# Mutational analysis of a nanobody designed against PsbP domain-containing protein 6

The target is the chloroplastic PsbP domain-containing protein 6 of Arabidopsis thaliana.

Target sequence: REVEVGSYLPLSPSDPSFVLFKAKPSDTPALRAGNVQPYQFVLPPNWKQLRIANILSGNYCQPKCAEPWIEVKFENEKQGKVQVVASPLIRLTNKPNATIEDLGEPEKVIASLGPFVTGNSYDSDELLKTSIEKIGDQTYYKYVLETPFALTGSHNLAKATAKGSTVVLFVVSATEKQWQSSQKTLEAILDSFQL

Starting nanobody, numbered sequentially along the chain: QVQLVETGGGLVQPGGSLRLSCTASGYTFSDHRMNWVRQAPGKGLEWLSGILGDGSQQYYVDSVKGRFTISRDNAKNTLYLQMNSLQPDDTAVYFCARLRFRRGRFLPIYWGQGTQVTVSS

A model of the two together, with the target as the first chain:
Amino acid sequence: REVEVGSYLPLSPSDPSFVLFKAKPSDTPALRAGNVQPYQFVLPPNWKQLRIANILSGNYCQPKCAEPWIEVKFENEKQGKVQVVASPLIRLTNKPNATIEDLGEPEKVIASLGPFVTGNSYDSDELLKTSIEKIGDQTYYKYVLETPFALTGSHNLAKATAKGSTVVLFVVSATEKQWQSSQKTLEAILDSFQL
Amino acid sequence: QVQLVETGGGLVQPGGSLRLSCTASGYTFSDHRMNWVRQAPGKGLEWLSGILGDGSQQYYVDSVKGRFTISRDNAKNTLYLQMNSLQPDDTAVYFCARLRFRRGRFLPIYWGQGTQVTVSS
Repeated sequence: REVEVGSYLPLSPSDPSFVLFKAKPSDTPALRAGNVQPYQFVLPPNWKQLRIANILSGNYCQPKCAEPWIEVKFENEKQGKVQVVASPLIRLTNKPNATIEDLGEPEKVIASLGPFVTGNSYDSDELLKTSIEKIGDQTYYKYVLETPFALTGSHNLAKATAKGSTVVLFVVSATEKQWQSSQKTLEAILDSFQL
Repeated sequence: QVQLVETGGGLVQPGGSLRLSCTASGYTFSDHRMNWVRQAPGKGLEWLSGILGDGSQQYYVDSVKGRFTISRDNAKNTLYLQMNSLQPDDTAVYFCARLRFRRGRFLPIYWGQGTQVTVSS
């Protein structure tokens, strides 16, 4: 359970200093049910996967959750942590199969999702930068936040997208100490996230 | 246009109490953390206390813990600071502010004209 991911995940094709995590249907009830699309990202090989408490994982409400849930979490005590949060699209819009652009500008979207980045309240004064990235036909909103009162850490990076019936939010978090030593690695992890 | 207006300062004896108020306009008050800072004569700004936008969590510098209480009424767009057990070194101009924190320091984004608190026998 506290096994380093490098012992079981393959090397990233683009950078062998990382391993590649590709979510598959057996990983979570939501993936098995088709309620979230498979996602992927890279991790340093010395990170570890965490267990998710059942109430936070959405297990009790699949296939039709009304509230956001946590898909997976990974961490390293010296470098930071990541998590994938999934939200029903209908929580944010009545438009079926809405894209992330349909939900609004990056600043509007993070205002709705920000509590799931910080673990507590969101304040737009903490938002440092937004950007928009397209990979194939899929658009992602990227965020840089400095969040000194967040439960997740004083530095948060987020990447969000919408596909099918779900908004997927990838959060990369660090304490100040972790950020000072690992910022470039954490940014690389964020940039690797895609569906 | 964001405006923050502090009131409630005055002269008080050591051991006394004051309640400061700050009325906010020009933005959605409940969306933002609010803070109290002060500036004593000849000194820099000192952060005292902060409160989350929804009021659910409060933070204090050690020197005021147990003596000062921050609160907010989002229906009235008003921030409060209840100050008890005041001492002469609490003498300062007090400001309510929206702040951005960077690397352990704060940068005022918006702040008011301030209200003078003087603690003197």

Nothing here is measured in a laboratory: every structure and every outcome is a computed prediction.

## Round 1

The nanobody receives tyrosine in place of His32 in CDR1 and lysine in place of Arg102 in CDR3. In silico, the variant greatly underperforms the starting design, which remains the incumbent. His32 originally hydrogen-bonds to the target's Asp123 and Asp125, and Arg102 rests against its Leu128. The variant cannot be placed reliably on the target. Tyrosine may be too large for the histidine site, although the two mutations are not separated.

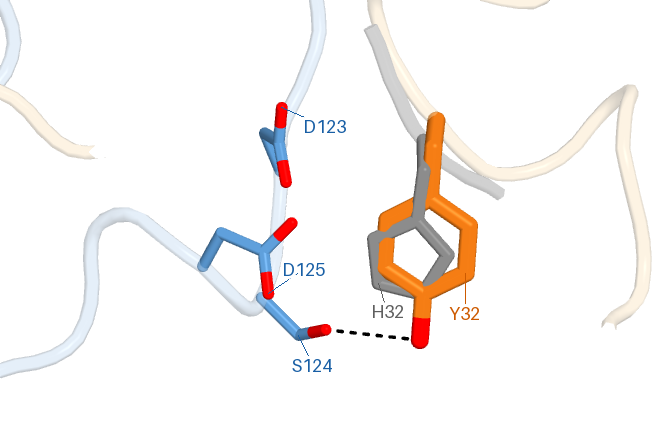
Tyrosine (orange) in place of nanobody His32 (gray), with target Asp123, Ser124 and Asp125 in blue. Throughout, dashed lines are the polar contacts of just the one model drawn; the text goes by what most predictions agree on, which may be fewer bonds.

## Round 2

Lysine in place of Arg103, in CDR3, performs on a par with the incumbent and is not retained. Arg103 bonds through its backbone to Glu146, on a target strand, whereas lysine only grazes target Glu146 and Glu176. Neighbors appear to compensate: the backbone of nanobody Arg102 takes up the Glu146 bond, and Phe106 replaces Phe101 against target Phe149.

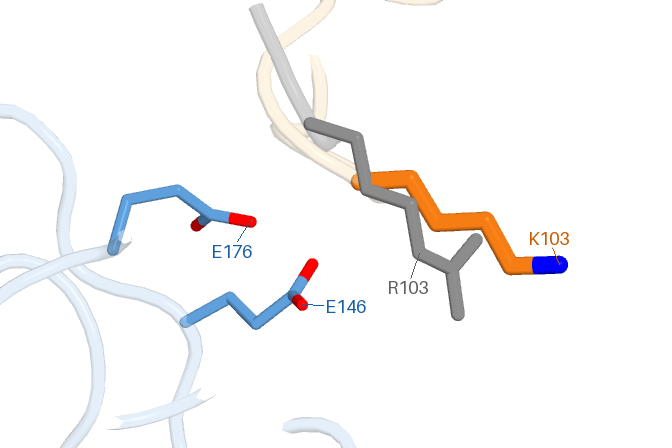
Lysine in place of Arg103, with target Glu146 and Glu176.

## Round 3

With asparagine in place of Arg100 in CDR3, the design underperforms in silico and is discarded. Arginine hydrogen-bonds to the backbone of Asp125, in a target helix, while the shorter asparagine scarcely reaches that residue or the adjacent Glu126. Nanobody Leu52 gains a contact with target Ser121. The contacts do not establish whether the cost comes from removing arginine or from introducing asparagine in particular.

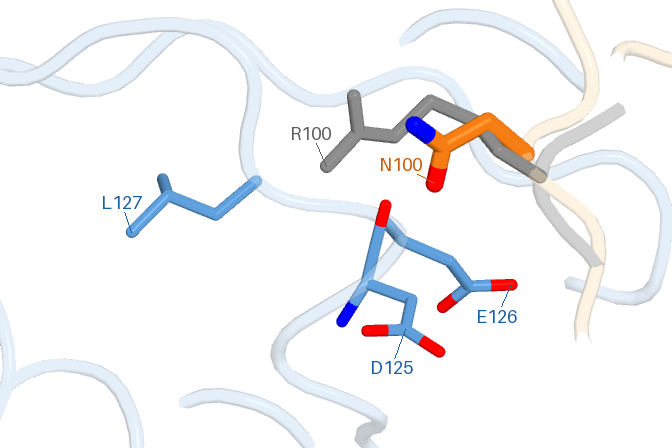
Asparagine in place of Arg100, with target Asp125, Glu126 and Leu127.

## Round 4

Serine in place of Arg33 in CDR1 is combined with serine in place of Leu99 in CDR3. The pair underperforms by a wide margin, and the incumbent stands. Arg33 forms a salt bridge with target Glu126, lies against target Phe149 and bonds through its backbone to target Asp123, while Leu99 only brushes target Asp125. The variant yields no dependable model of the complex. Losing a long cation beside an acidic patch is a plausible cause, though Leu99 may also support the shape of CDR3.

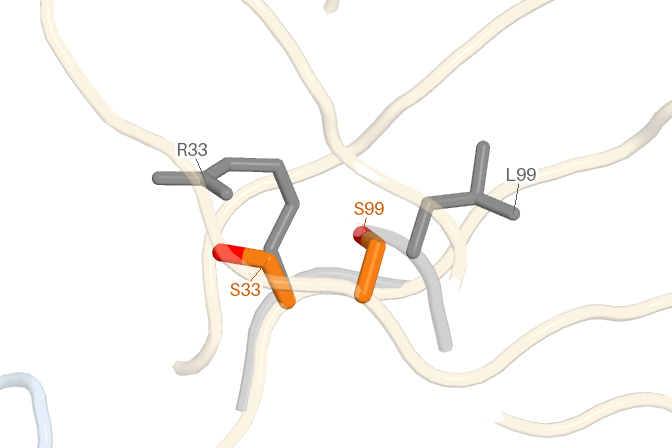
Serines in place of Arg33 and Leu99, with the incumbent superimposed on the variant's pose.

## Round 5

Arginine in place of Phe101, in CDR3, underperforms the incumbent in silico, so phenylalanine stays. The ring sits against Pro148 and Phe149 in a target loop. Arginine keeps only the proline contact, and nanobody Arg33 also loses touch with Phe149. New hydrogen bonds, from nanobody Tyr59 to target Asn120 and from the Arg102 backbone to target Glu146, do not make up the difference. This nonpolar patch seems to prefer an aromatic partner to a charged one.

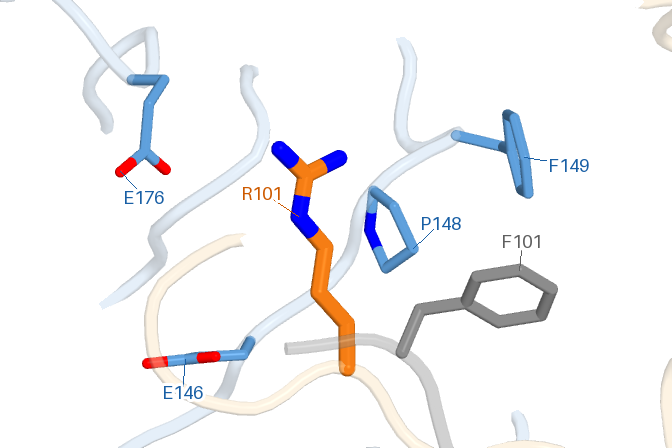
Arginine in place of Phe101, with target Glu146, Pro148, Phe149 and Glu176.

## Round 6

CDR3 takes asparagine in place of Arg100 and lysine in place of Arg102. The variant underperforms, and neither mutation is kept. Both new side chains lie against target Leu128, but the bond from position 100 to the target's Asp125 backbone is gone. Nanobody Phe101 also trades target Phe149 for Glu146. Because the same asparagine underperforms alone in round 3, the lysine need not be at fault.

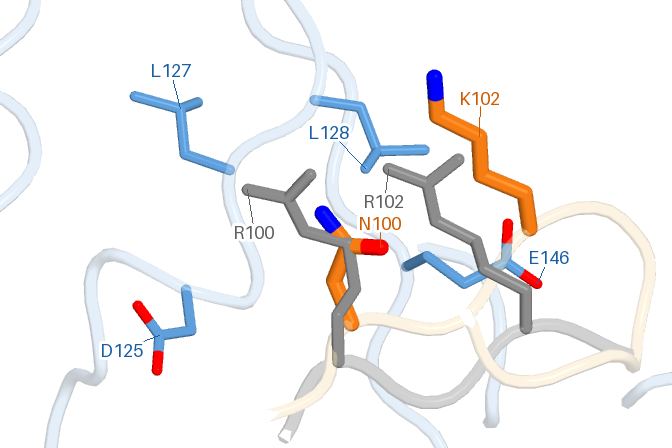
Lysine in place of Arg102 and asparagine in place of Arg100, with target Asp125, Leu127, Leu128 and Glu146.

## Round 7

Serine in place of Arg103 leaves computed performance essentially unchanged, and the incumbent is retained. Serine preserves the backbone hydrogen bond to target Glu146, and nanobody Arg100 gains a bond to the backbone of target Leu127. A main-chain contact does not require a long or charged side chain, which probably explains the tolerance at this CDR3 position.

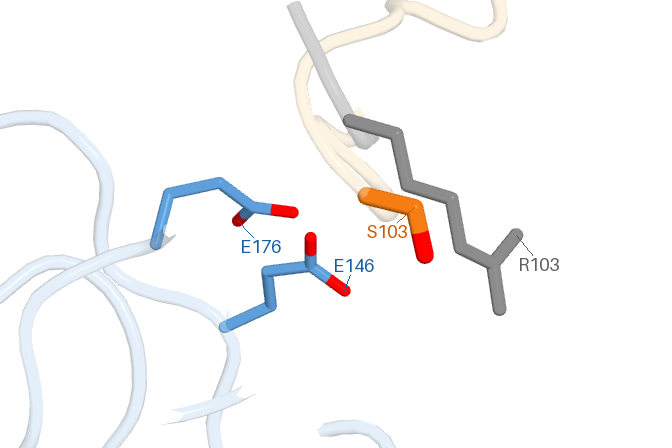
Serine in place of Arg103, with target Glu146 and Glu176.

## Round 8

Isoleucine in place of Tyr59 in CDR2 accompanies asparagine in place of Leu99 in CDR3. Together they underperform in silico and are dropped. Isoleucine still meets target Phe149, and asparagine, like leucine, only skims target Asp125. Nanobody Arg100 loses its bond to the backbone of that aspartate. With the mutated residues' own contacts so little altered, the cause remains unclear.

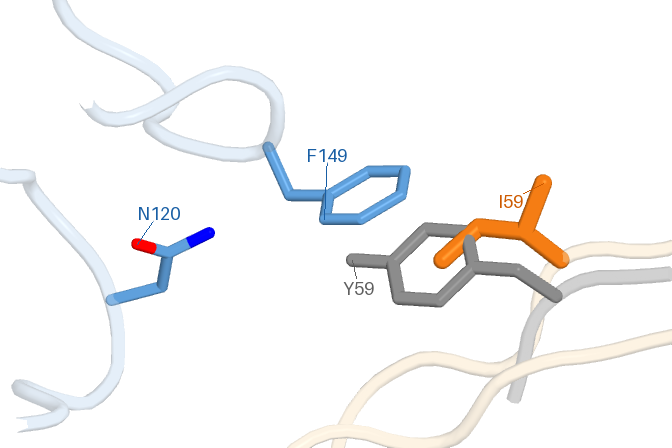
Isoleucine in place of Tyr59, with target Asn120 and Phe149.

## Round 9

A variant with phenylalanine in place of Arg100 severely underperforms the incumbent and is rejected. Arginine donates a hydrogen bond to the backbone of target Asp125; with phenylalanine, the nanobody's placement becomes too uncertain to assign contacts. A rigid, bulky ring may fit poorly beside this acidic helix, or may distort CDR3.

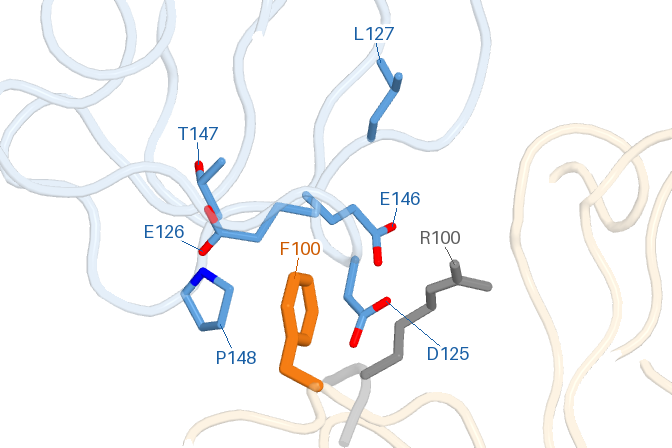
Phenylalanine in place of Arg100, with target Asp125 to Leu127 and Glu146 to Pro148.

## Round 10

Arginine in place of Gln57 in CDR2 is paired with histidine in place of Arg102 in CDR3. This design outperforms the incumbent in silico and replaces it. Gln57 has no consistent partner, and arginine makes only glancing contact with target Asn120 and Leu151. Histidine stays against target Leu128 and adds a hydrogen bond to target Glu146. Its compact polar ring may suit these strand residues, one nonpolar and one acidic, but neither mutation can be credited alone.

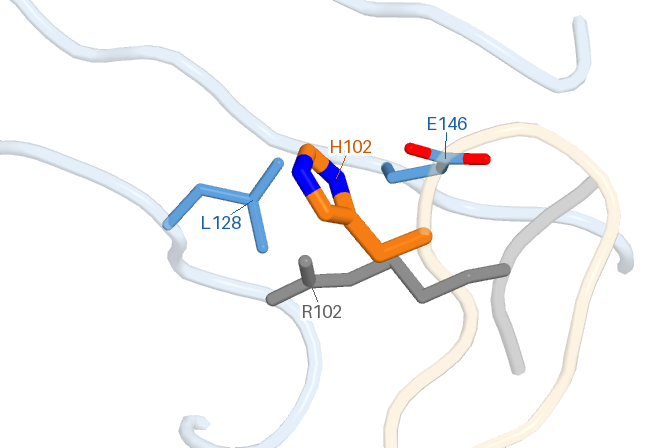
Histidine in place of Arg102, with target Leu128 and Glu146.

## Round 11

Lysine in place of Asp31, in CDR1, roughly matches the new incumbent and is not adopted. Either residue merely brushes target Tyr122 and Asp123. Contacts around target Phe149 rearrange: nanobody Leu52 gains one, framework Trp47 loses its own, and Tyr59 gives up a hydrogen bond to the target backbone. Tolerance of a charge reversal suggests that position 31 is peripheral.

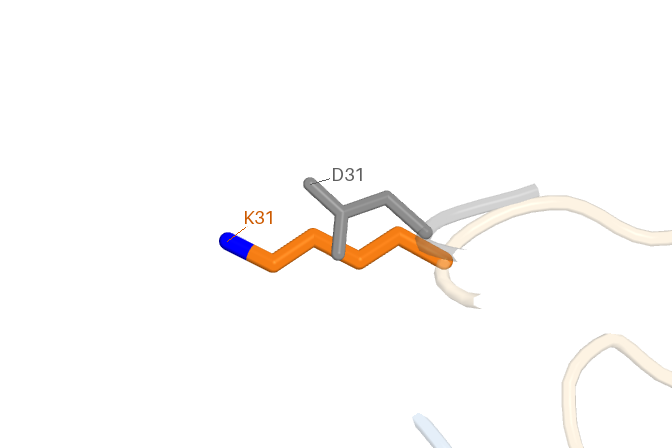
Lysine in place of nanobody Asp31.

## Round 12

With aspartate in place of Arg98, at the base of CDR3, the nanobody underperforms drastically in silico, and arginine is kept. Arg98 forms a salt bridge with target Asp125, whereas the variant has no trustworthy docked arrangement. Exchanging a complementary charge for a like one probably turns attraction into repulsion at the acidic helix.

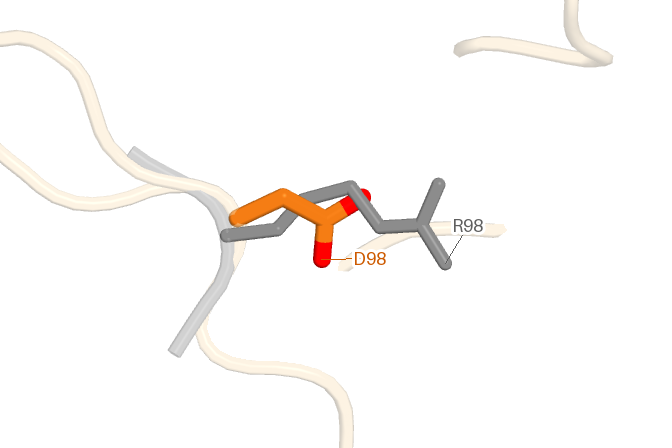
Aspartate in place of Arg98, with the incumbent superimposed on the variant's pose.

## Round 13

CDR1 receives arginine in place of Asp31 and asparagine in place of His32. The result underperforms the incumbent and is set aside. Position 31 remains marginal. Asparagine keeps the hydrogen bonds to target Asp123 and Asp125 and adds one to Ser124, but lacks histidine's close fit against Asp123. Nanobody Arg33 gains a salt bridge to that aspartate, while Trp47 and Tyr59 lose interactions with target Phe149. Extra polar contacts may not repay the lost packing, though the mutations' separate effects are unresolved.

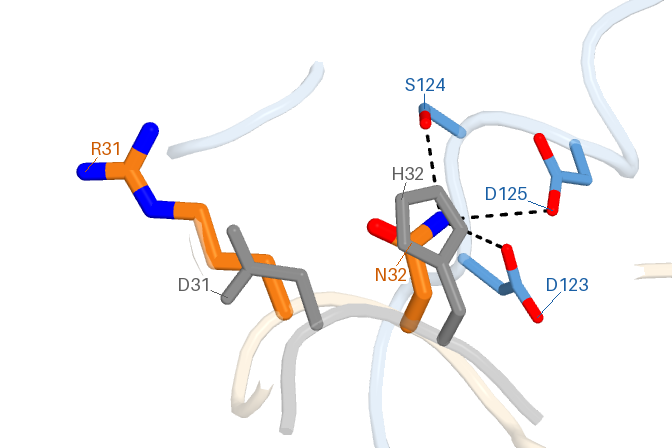
Asparagine in place of His32 and arginine in place of Asp31, with target Asp123, Ser124 and Asp125.

## Round 14

Methionine in place of Arg33 in CDR1, together with tyrosine in place of Asp54 in CDR2, underperforms heavily in silico. Neither is carried forward. In the incumbent, Arg33 pairs with target Glu126, and Asp54 hardly engages target Ser121. The variant finds no well-defined position on the target. Methionine is long but uncharged, so the result agrees with round 4 in suggesting that position 33 needs a cation, although each round includes a second mutation.

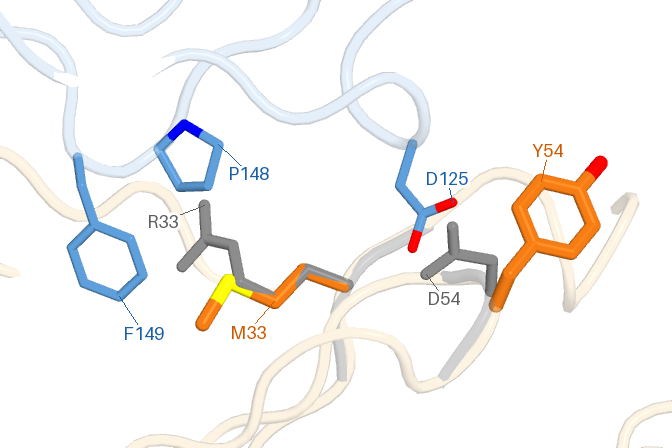
Methionine in place of Arg33 and tyrosine in place of Asp54, with the incumbent superimposed on the variant's pose and target Asp125, Pro148 and Phe149 shown.

## Round 15

Lysine in place of Arg57 in CDR2 and glutamine in place of Arg103 in CDR3 give a design about level with the incumbent, which stays. Lysine loses arginine's faint contacts with the target, and glutamine maintains the backbone bond to target Glu146. Nanobody Leu52 leaves target Asn120 and Tyr59 loses its bond to target Phe149, while Phe101 gains contact with Glu146. Side-chain identity again seems to matter little at position 103.

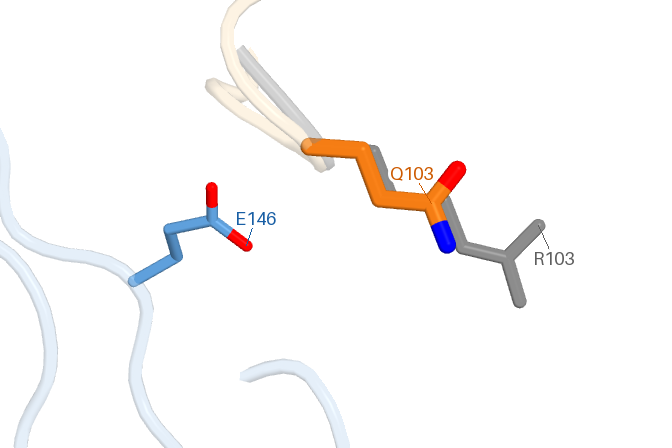
Glutamine in place of Arg103, with target Glu146.

## Round 16

Lysine in place of Arg33, in CDR1, outperforms in silico, and the variant becomes the incumbent. Lysine preserves the backbone bond to target Asp123, the salt bridge with Glu126 and the contact with Phe149, and it also settles against Glu126. The slimmer cation may fit better between the acidic helix and the aromatic ring, although so small a change in contacts is only a partial explanation.

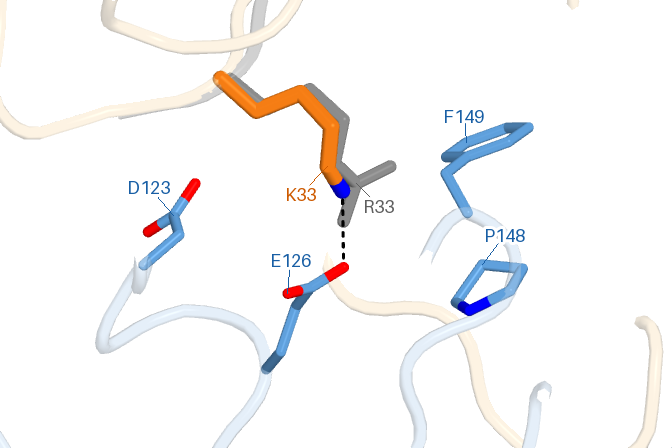
Lysine in place of Arg33, with target Asp123, Glu126, Pro148 and Phe149.

## Round 17

Arginine returns in place of Lys33, alongside lysine in place of Arg100. The combination slightly underperforms and is not kept. Arg33 holds the salt bridge with target Glu126 but lies against Pro148 instead of Phe149. Lys100 keeps the bond to the target's Asp125 backbone and loses contact with Leu128. In CDR2, Asp54 and Arg57 gain hydrogen bonds to the target's Gly119 to Ser121 segment, while Tyr59 loses its bond to target Phe149. Reversing round 16 could by itself account for the decline.

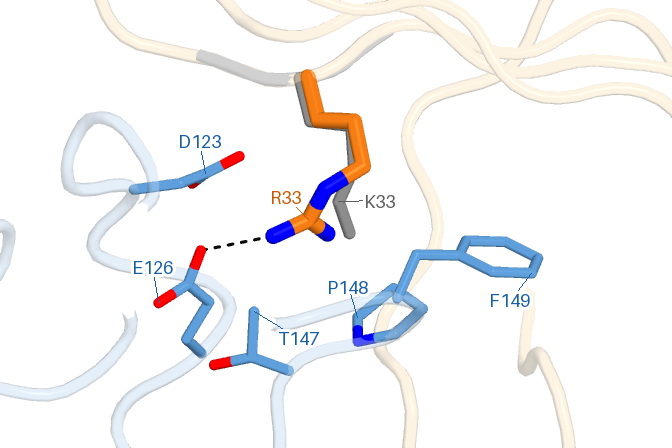
Arginine in place of Lys33, with target Asp123, Glu126, Thr147, Pro148 and Phe149.

## Round 18

CDR3 takes alanine in place of Arg100 and lysine in place of Arg103. In silico the variant is comparable to the incumbent and does not displace it. Alanine gives up the bond to the target's Asp125 backbone and the contact with Leu128, while Lys103 keeps the backbone bond to target Glu146. Gains elsewhere may compensate, including a salt bridge from nanobody Lys33 to target Asp123. Arg100 thus appears dispensable in this background, and the earlier penalties may reflect asparagine and phenylalanine themselves.

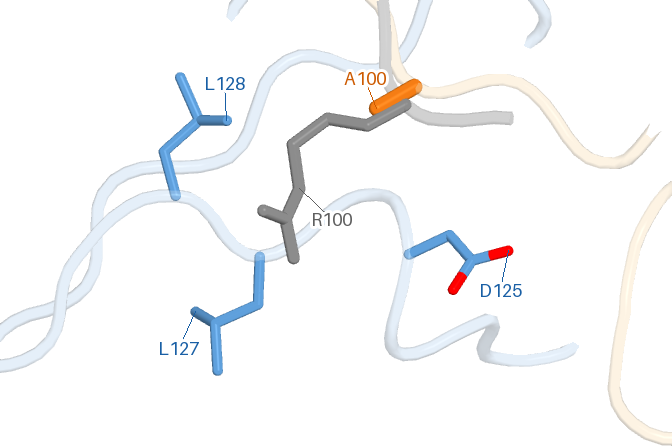
Alanine in place of Arg100, with target Asp125, Leu127 and Leu128.

## Round 19

Asparagine in place of Leu52 in CDR2 is joined by arginine in place of His102 in CDR3. The design narrowly outperforms the incumbent in silico, and both mutations are kept. Where leucine simply rests against target Asn120, asparagine hydrogen-bonds to Asn120 and Ser121, a plausible match for this polar loop. Arg102 trades histidine's bond with target Glu146 for a bond to the Asp125 backbone and contact with Leu128, both of which nanobody Arg100 relinquishes. Nanobody Phe106 now meets target Pro148 and Phe149, and Tyr59 shifts its hydrogen bond to target Asn120. The small gain cannot be assigned to either mutation.

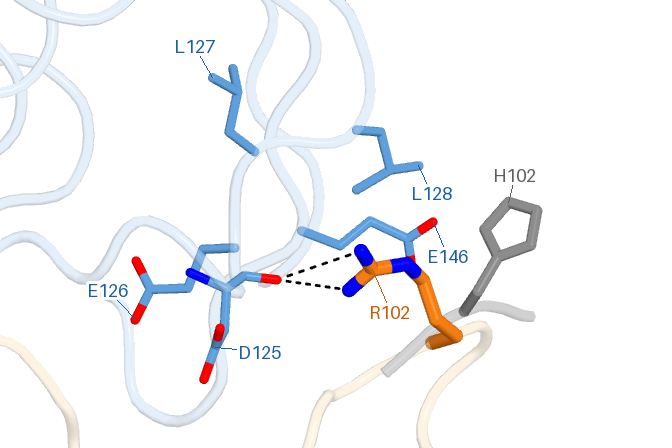
Arginine in place of His102, with target Asp125 to Leu128 and Glu146.

## Final design and target preferences

The round 19 design is the best overall and far outperforms the starting nanobody in silico, with a confidently predicted interface. It carries lysine in place of Arg33, asparagine in place of Leu52 and arginine in place of Gln57; position 102 has returned to its original arginine.

Final nanobody: QVQLVETGGGLVQPGGSLRLSCTASGYTFSDHKMNWVRQAPGKGLEWLSGINGDGSRQYYVDSVKGRFTISRDNAKNTLYLQMNSLQPDDTAVYFCARLRFRRGRFLPIYWGQGTQVTVSS

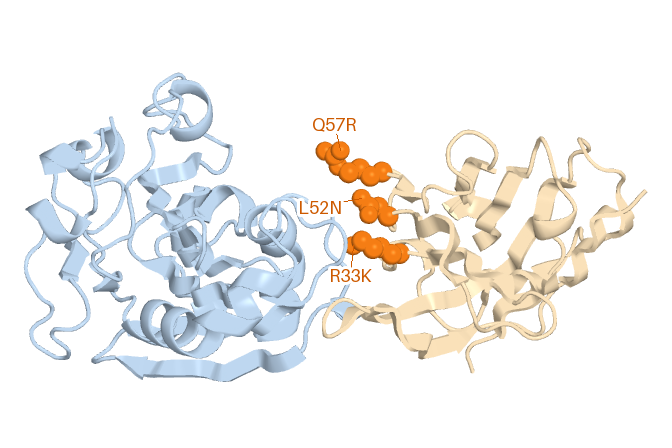
The final complex, with the target in pale blue, the nanobody in pale orange and side chains that differ from the start as orange spheres.

The predictions favor a binder that meets the target's acidic Asp123, Asp125 and Glu126 with well-placed cations and hydrogen-bonding groups. On the nanobody, Arg98 pairs with Asp125, His32 bonds to both aspartates, and a cation at position 33 pairs with Glu126, with lysine preferred to arginine. Ile109 also lies against target Asp125. Placement seems to count for more than net charge, since a lysine at peripheral position 31 brings no benefit.

The target's Pro148 and Phe149 are best served in the models by aromatic residues, here Trp47, Tyr59, Phe101 and Phe106, of which only Phe101 is tested alone. Its Asn120 and Ser121 accommodate a small polar partner such as Asn52, and its Leu128 accepts arginine or histidine at nanobody position 102, although both observations come from paired mutations. Position 103 engages target Glu146 through its backbone and tolerates lysine, serine or glutamine.

The predictions disfavor an acidic residue at position 98, arginine in place of Phe101, and asparagine or especially phenylalanine at position 100, even though alanine is tolerated there in one variant. On the weaker evidence of paired mutations, they also favor keeping His32 and Tyr59 and avoiding an uncharged side chain at position 33.